# Reading the interface between an antibody Fv and dynein regulation protein LC7

We start with an antibody Fv whose heavy and light chains both reach the target, dynein regulation protein LC7 from Chloroflexota.

Target sequence: METVLQRLTDLDEIYNAILVGKDGLIVAGIQHSDDEEVVGAMAAAAFGSITSFTAQMNNDETRHVIVETKNGTVQMEEAGDLILVVVTRGTGNLGRVRLEMKKACRQLAQLVPSY

Starting Fv: VH: DVQLQESGPSLVKPSQTLSLTCSVTGDSIKDGLWSWIRKFPGNRLEYMGFVLYRDYTVYNPSLKSRISITRDTSKNQYYLDLNSVTTEDTATYYCANLGRDYWGQGTLVTVSA VL: DIVLTQSPATLSVTPGNSVSLSCRASQSIFRRLHWYQQKSHESPRLLIKYADELESGIPSRFSGSGSGTDFTLSINSVETEDFGMYFCQQTLDSVKTFGGGTKLEIK

Computed backbone of the complex, before any changes:
């Protein structure tokens, strides 16, 4: 698990990569800090709310979430039974970040398959 | 060839703790979702919970704080502890990895005075 | 939170005939619905994953359909080895709940 997260954070754009349970508890992270725990819990809650919203509005499953802020992004994608959370510096190169997250989620889903 | 084997007592008294072991051979428990599932006498299945990487656990809310699922990767085993059992906990208990369709053969545990 | 309701509870069929088993979810689970078979004195076995993907080694007389809240398992030309319990299961939540089951028995 850490190897996949490490590969993500080797990208200059990616500040942090965290793997969280749907309950918001950290399963794995590159930087074991208090900030990771708070970000993880909040990201899992947000992902759950957005999934409920898109189900209600469009009857559709959330594939990927991008929250763009003034100075970067927070991106979330389901990885098997877990949620991959990536924090970027700046808003450039979002296509590459999303592609790398998709690759990472496929690898992580093989390690912790939901089905 | 992967094998899961449940072991533990077949009879437990009310208010005691039910403790079961799942021994896994042919694959490592370090990765994957390792679950406990039980089948009641009326053929109803209940998903109890799982343990995975770094001992992250998820439990069925209906079991609340009565359940504990742990693992020992050095023995390639994972465990179920169910506290304060009643006769309603009488069931066949399975260890399983659902994503890979691995199941133990099941062990009947009867809760009786 | 997610409740799966299977119907009928028991289905009696003569071998050679076809049947359909129903599973209804209390909320949309998209296509995250799986079907298991459990024969007497055996462990459950995965038949269908993601509503309609037949598991390797499962006979083609089994098929699945549906999405959202309503799902169906179909068995075309039931064989004697098909009798037993059938369960649906959802994996949208981490708590991977099962339906109440349908017993398929000989008529």
């Amino acid at each position: 698990m850490e190897t996949v997260l490490q590969r993500l954070t080797d990208l200059d754009e990616i500040y942090n990569a965290i793997l969280v349970g749907k309950d918001g508890l950290i399963v794995a992270g590159i930087q074991h800090s208090d900030d990771e725990e708070v970000v993880g819990a909040m990201a899992a809650a947000a992902f759950g709310s957005i999934t409920s919203f898109t189900a209600q509005m469009n009857n559709d499953e959330t594939r990927h979430v991008i929250v763009e802020t003034k100075n970067g992004t927070v991106q979330m994608e389901e990885a098997g039974d877990l949620i991959l959370v990536v924090v970027t510096r700046g808003t450039g190169n979002l296509g590459r970040v999303r592609l790398e997250m998709k690759k990472a989620c496929r690898q992580l889903a093989q390690l912790v398959p939901s089905y | 060839d992967v094998q899961l084997q449940e072991s533990g007592p077949s009879l437990v008294k009310p208010s005691q703790t039910l403790s079961l072991t799942c021994s896994v051979t042919g694959d490592s428990i370090k990765d994957g979702l390792w679950s406990w599932i039980r089948k009641f006498p009326g053929n109803r299945l209940e998903y109890m919970g799982f343990v995975l990487y770094r001992d992250y656990t998820v439990y069925n809310p209906s079991l609340k704080s009565r359940i504990s699922i742990t693992r020992d990767t050095s023995k390639n085993q994972y465990y179920l502890d169910l506290n304060s059992v009643t006769t309603e906990d009488t069931a066949t208990y399975y260890c399983a990895n659902l994503g890979r369709d691995y199941w133990g053969q099941g062990t009947l545990v009867t809760v009786s005075a | 939170d997610i409740v799966l309701t299977q119907s009928p509870a028991t289905l009696s069929v003569t071998p050679g005939n076809s049947v359909s088993l129903s599973c209804r979810a209390s909320q949309s689970i998209f296509r995250r619905l799986h079907w298991y078979q459990q024969k007497s004195h055996e462990s459950p076995r995965l038949l269908i994953k993601y509503a309609d993907e037949l598991e390797s080694g499962i006979p083609s007389r089994f098929s699945g359909s549906g999405s959202g809240t309503d799902f169906t398992l179909s068995i075309n030309s039931v064989e004697t080895e098909d009798f037993g319990m059938y369960f649906c299961q959802q994996t949208l939540d981490s708590v991977k709940t099962f339906g109440g089951g349908t017993k398929l028995e000989i008529k």

Residues are numbered sequentially along each chain, without an antibody numbering scheme. Every structure and binding effect here comes from computation, not experiment.

Heavy CDR-H1 lies against target D81 and L111, while CDR-H2 covers the target's N-terminus and the stretch from G21 to V27. Light R32 and K96 meet acidic target residues, and several light side chains gather around target Y115. We compare each variant with the reference, the best design so far.

## 1. Heavy Y53N and light L92Y

Together, heavy Y53N in CDR-H2 and light L92Y in CDR-L3 are predicted to strengthen binding. The smaller asparagine keeps target M1 but leaves E2, and heavy R54 trades its E2 salt bridge for packing on target V27 and A28. Light 92 loses its backbone hydrogen bond to target K22, now only grazing it. We cannot apportion the credit, and both substitutions enter the reference.

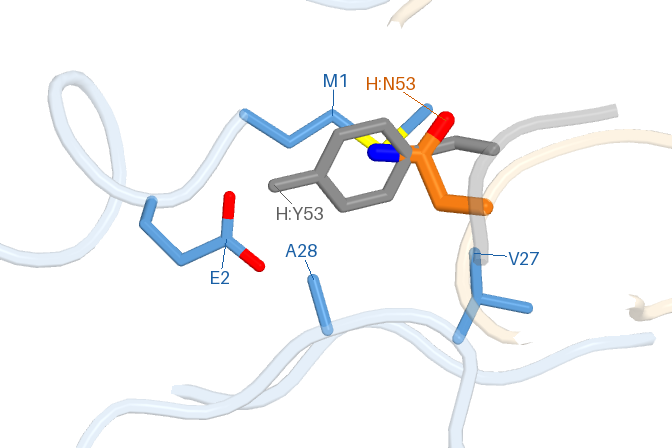
Heavy Y53N near target M1, E2, V27 and A28, with the old side chain gray, the new one orange and target residues blue. Dashes in these pictures mark polar contacts in a single prediction; the text follows the consensus of the predictions, so the two can differ.

## 2. Heavy Y56F

The calculation strongly disfavors heavy Y56F in CDR-H2. The tyrosine rests on target G21, D23, L25 and V27 and hydrogen-bonds to D23. With phenylalanine, no reliable pose emerges. Only a hydroxyl is missing, so its bond to the carboxylate probably helps anchor this loop. We keep tyrosine.

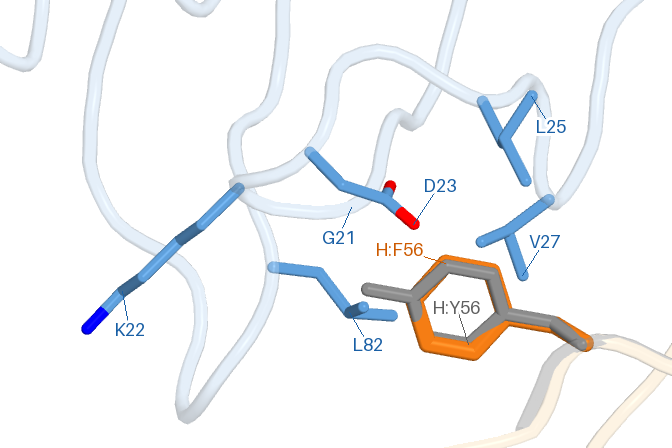
Heavy Y56F beside target G21, D23, L25 and V27.

## 3. Light R32S

Light R32S, in CDR-L1, is predicted to weaken binding. Arginine forms salt bridges with target E61 and E78, whereas serine scarcely reaches E61. This acidic patch appears to need a long, positively charged partner, and arginine stays.

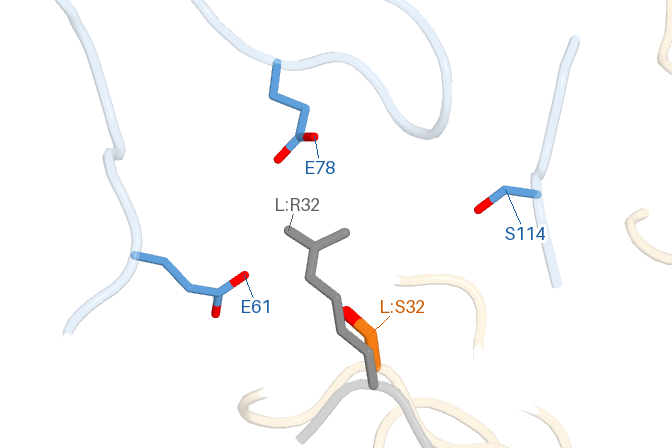
Light R32S with target E61 and E78.

## 4. Light S94D

In CDR-L3, light S94D is predicted to be advantageous. Serine only brushes target K22 and D81, and aspartate makes no lasting contact. Elsewhere, heavy D31 gains a hydrogen bond to the target M1 backbone, and heavy F50 settles against target D81. The local contacts do not explain the gain, but D94 joins the reference.

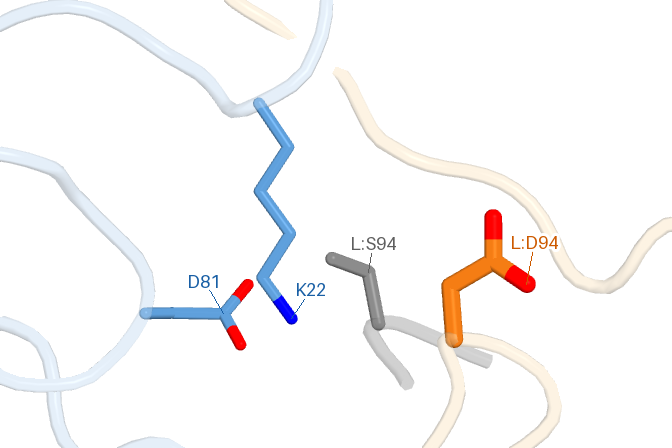
Light S94D near target K22 and D81.

## 5. Heavy L98Q

Heavy L98Q, in CDR-H3, is predicted to be very damaging. Glutamine keeps leucine's packing on target Y115 and adds a hydrogen bond, but the heavy D31 and F50 contacts we just gained disappear. Perhaps the new bond cannot repay the cost of taking an amide out of water. Leucine remains.

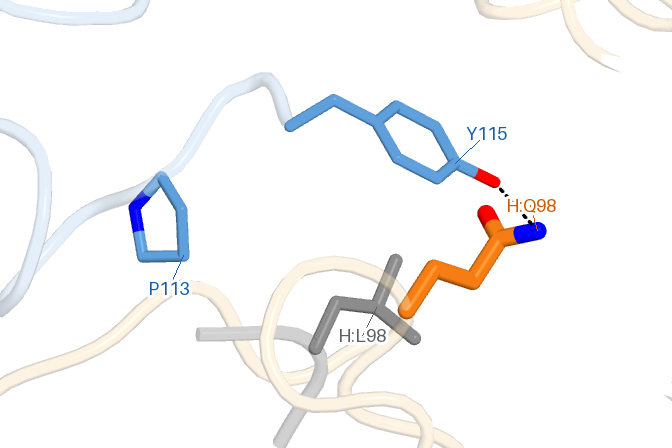
Heavy L98Q beside target P113 and Y115.

## 6. Heavy Y56F

On the updated reference, heavy Y56F is again predicted to weaken binding sharply. As before, removing the hydroxyl that bonds to target D23 leaves no trustworthy pose. The repeat supports our earlier reading, and tyrosine stays.

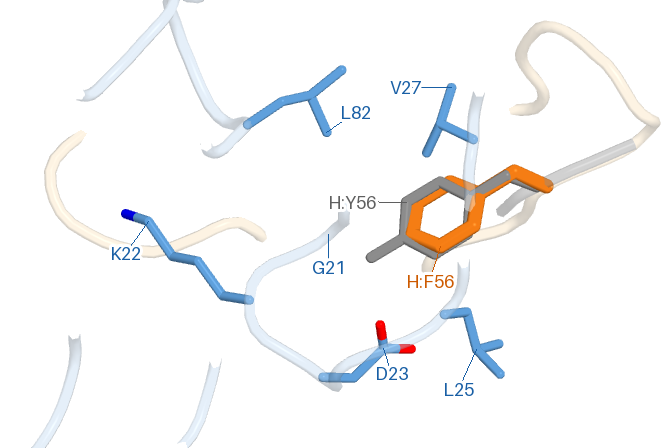
Heavy Y56F with target G21, D23, L25 and V27.

## 7. Heavy L33Y and light Y92L

The pairing of heavy L33Y in CDR-H1 with the reversion light Y92L is favored by the calculation. Heavy 33 gives up a backbone hydrogen bond to target L111, but its new ring spreads over D81, V112, P113 and S114 and bonds to the D81 backbone. Light L92 recovers its backbone bond to target K22, and heavy R54 regains its salt bridge with target E2. Either substitution could be responsible, and we carry both forward.

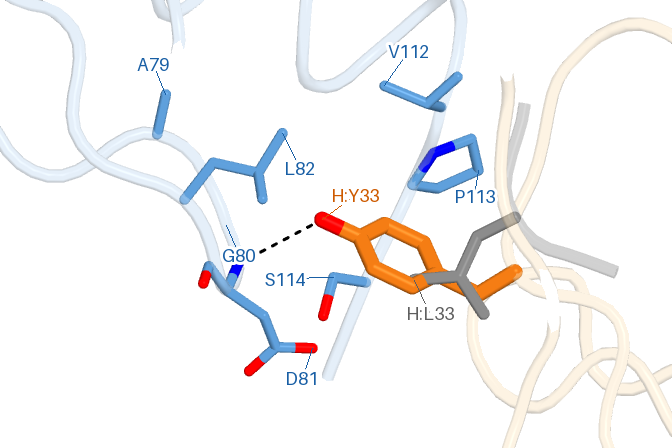
Heavy L33Y among target D81, V112, P113 and S114.

## 8. Heavy L98M and light T91V

Heavy L98M with light T91V, in CDR-L3, is predicted to be harmless, with no clear gain. Methionine skims target Y115 as leucine now does, and valine leans on that ring like the similarly shaped threonine. These conservative exchanges seem to preserve the fit. The reference is unchanged.

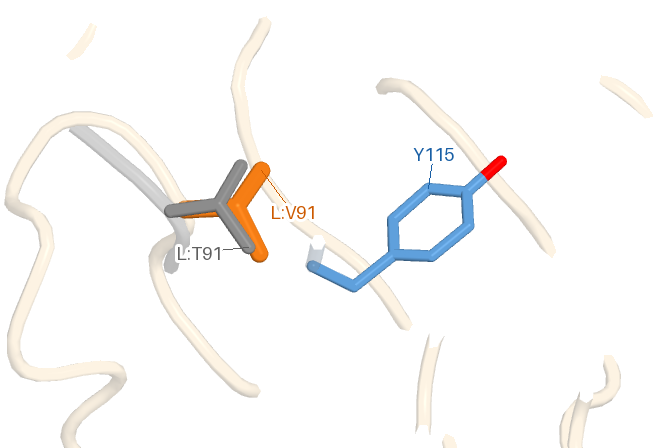
Light T91V against target Y115.

## 9. Heavy R54K

The calculation disfavors heavy R54K in CDR-H2. Lysine keeps the charge but loses the salt bridge, making only glancing contact with target E2, V27 and H32. Heavy Y33 also loses its bond to the target D81 backbone. Arginine's broad guanidinium group may suit this surface better, so we retain it.

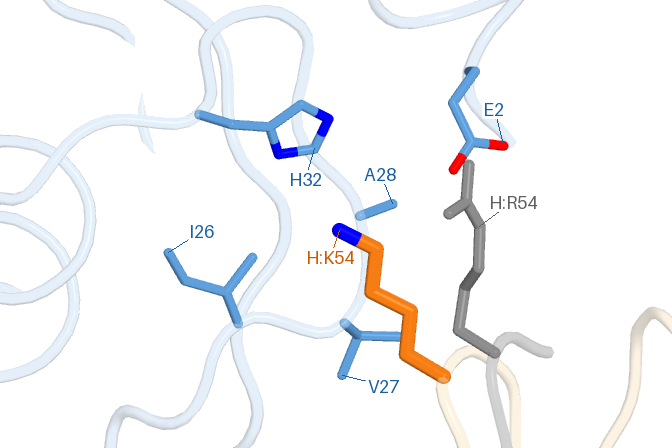
Heavy R54K near target E2, V27 and H32.

## 10. Heavy L98F and light Y50H

Combining heavy L98F with light Y50H, in CDR-L2, is predicted to be harmful. Both old side chains only brush target Y115. Both new ones press against it, with phenylalanine also reaching S114. Meanwhile, heavy Y33 loses its bond to target D81, and heavy L52 leaves target M1. Tighter packing here may disturb the fit elsewhere, though we cannot single out either substitution. Neither is kept.

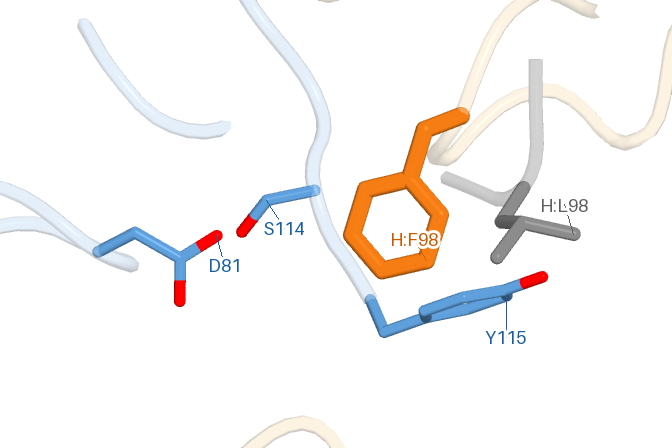
Heavy L98F with target S114 and Y115.

## 11. Light D94I

Light D94I is strongly disfavored by the calculation. In the current reference, aspartate lies against target D81, and isoleucine does too. However, the bond from heavy Y33 to D81 and the salt bridge from heavy R54 to target E2 both vanish. A bulky hydrocarbon is plausibly a poor neighbor for a carboxylate. We keep aspartate.

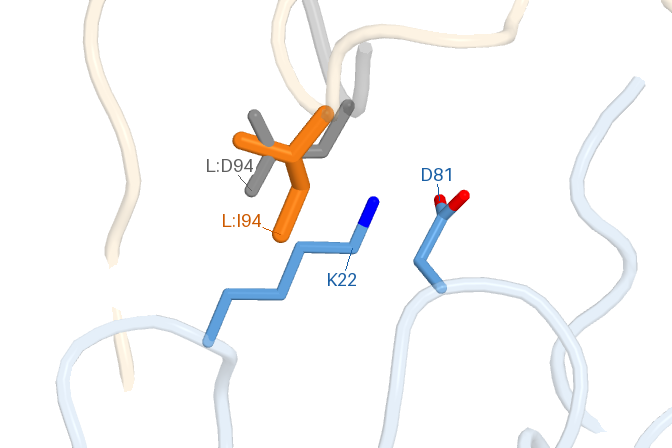
Light D94I beside target K22 and D81.

## 12. Heavy N53F and light K96Y

Heavy N53F plus light K96Y, in CDR-L3, is predicted to do severe damage. In the reference, asparagine touches target M1 and lysine forms a salt bridge with target D81. The variant has no dependable pose to inspect. Losing that charge pair is a plausible cause, as is crowding by either ring. Both substitutions are dropped.

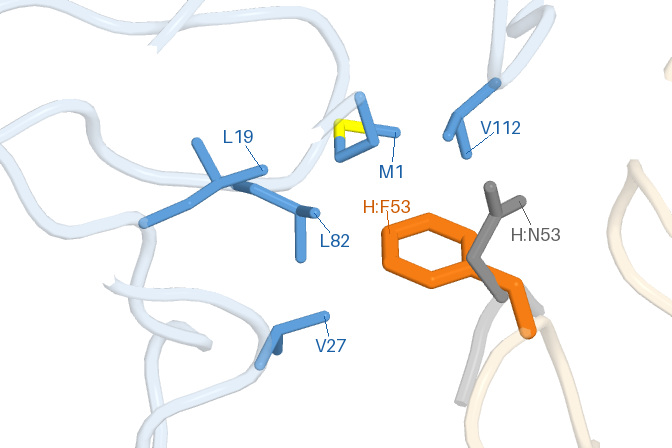
Heavy N53F near target M1, V27 and L82.

## 13. Light S28V and light D93E

Light S28V in CDR-L1 and light D93E in CDR-L3 are predicted to be tolerated, leaving binding about the same. Valine, like serine, just grazes target N59. The longer glutamate brushes target K22 as well as D81. Both positions appear peripheral, and the reference stands.

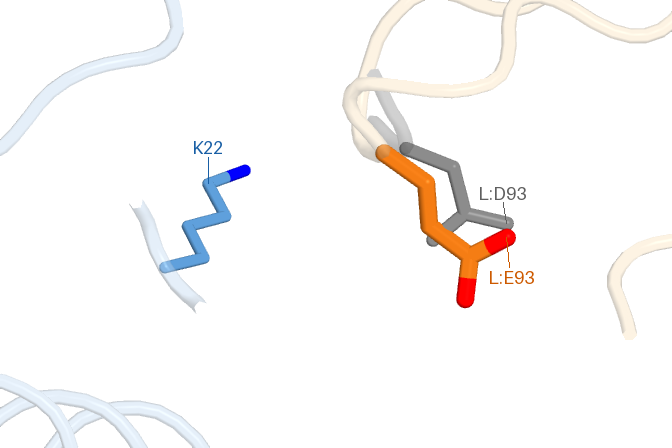
Light D93E near target K22.

## 14. Heavy Y33A

Heavy Y33A is predicted to make little difference. Tyrosine's broad packing and its bond to target D81 go, but alanine keeps P113 and restores the backbone bond to L111. Heavy F50 and L52 also move onto target P113, which may compensate, even as heavy R54 loses its salt bridge. The ring thus looks dispensable, although it stays in the reference.

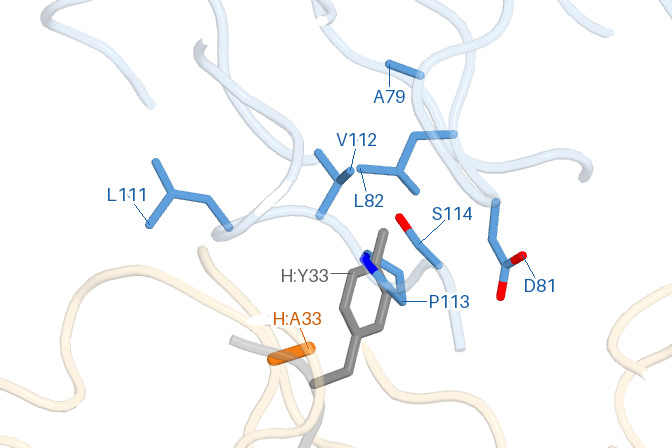
Heavy Y33A with target D81, L111, V112 and P113.

## 15. Light D94T

Light D94T is predicted to be helpful. Threonine rests on target D81 as aspartate does, and the design advances despite losing the backbone bond from light L92 to target K22. Threonine may relieve repulsion between carboxylates while staying more polar than isoleucine. Charge cannot be the whole story, since aspartate outperforms serine in an earlier background. T94 enters the reference.

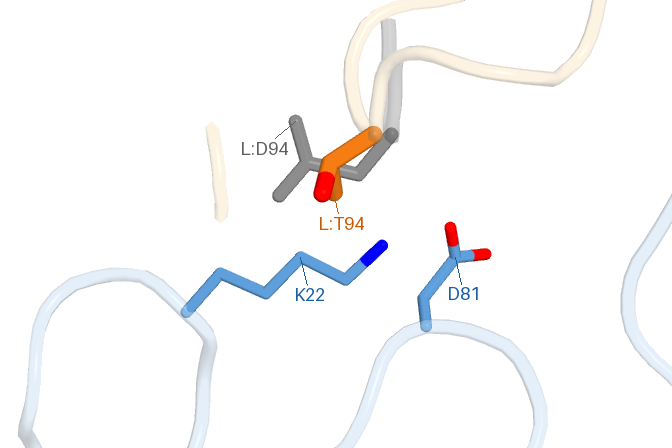
Light D94T next to target K22 and D81.

## 16. Heavy G32D and heavy L52A

Together, heavy G32D in CDR-H1 and heavy L52A in CDR-H2 are predicted to weaken binding greatly. Glycine lies just within reach of target V112, and leucine packs against M1 and L82. Neither replacement holds a stable contact. The pose shifts, taking heavy Y33 away from target D81 and V112. Lost hydrophobic packing, a charge replacing glycine, or both could be responsible. We keep neither.

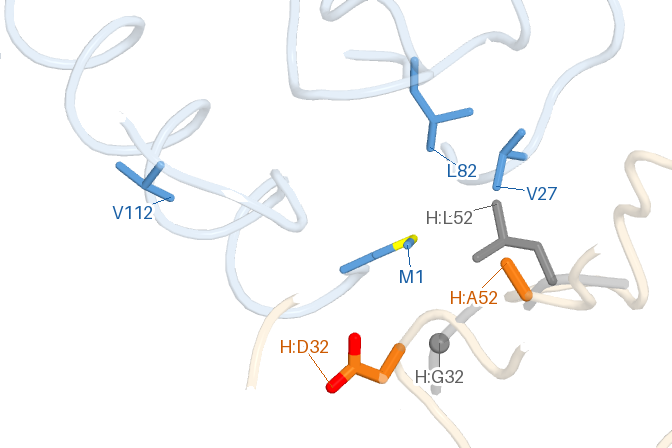
Heavy L52A and G32D with target M1, L82 and V112.

## 17. Heavy G99L and light S28N

The calculation weighs heavily against heavy G99L, in CDR-H3, combined with light S28N. Glycine sits lightly beside target P113 to Y115, while leucine meets Q110 instead. Neighboring heavy R100 loses its hold on target L111 and P113. Light N28 gains a hydrogen bond to target N59. We might suspect that CDR-H3 needs glycine's small size, but the substitutions are not tested separately. The reference stands.

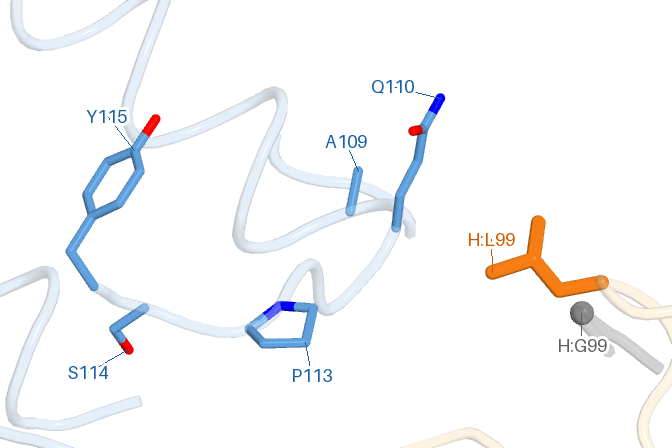
Heavy G99L near target Q110, P113, S114 and Y115.

## What this target asks of a binder

The best design overall is variant 15, carrying heavy L33Y, heavy Y53N and light S94T. It is predicted to bind far more strongly than the starting Fv, and its interface is modelled with confidence.

Final Fv: VH: DVQLQESGPSLVKPSQTLSLTCSVTGDSIKDGYWSWIRKFPGNRLEYMGFVLNRDYTVYNPSLKSRISITRDTSKNQYYLDLNSVTTEDTATYYCANLGRDYWGQGTLVTVSA VL: DIVLTQSPATLSVTPGNSVSLSCRASQSIFRRLHWYQQKSHESPRLLIKYADELESGIPSRFSGSGSGTDFTLSINSVETEDFGMYFCQQTLDTVKTFGGGTKLEIK

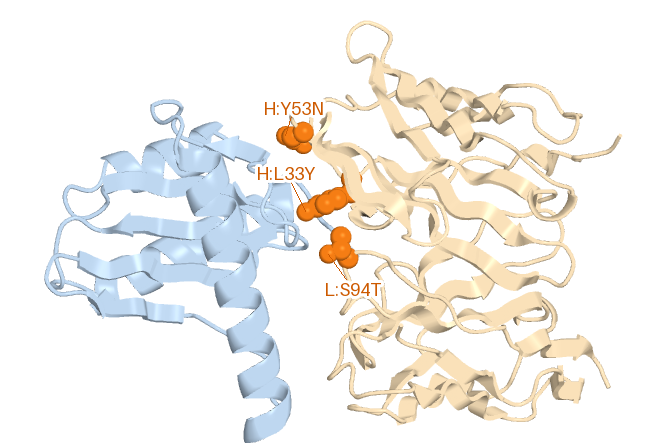
The final complex, with the target pale blue, the Fv pale orange and side chains that differ from the start as orange spheres.

The predictions favor specific partners for the target's acidic residues: tyrosine at heavy 56 for D23, arginine at light 32 for E61 and E78, and arginine over lysine at heavy 54, near E2. Beside target D81, they favor small, polar threonine at light 94.

Lysine at light 96 for target D81, leucine at heavy 52 for M1 and L82, asparagine at heavy 53 and glycines at heavy 32 and 99 also look worth keeping, though the evidence comes from paired substitutions. Near target Y115, heavy 98 accepts leucine or methionine, while heavy 33 can be tyrosine or alanine.

The calculations argue against removing the heavy Y56 hydroxyl, neutralizing light R32, or placing isoleucine at light 94 or glutamine at heavy 98. They also caution against chasing extra contact with target Y115, since the variants that add a bond or tighter packing from heavy 98 lose contacts elsewhere and are predicted to bind less well.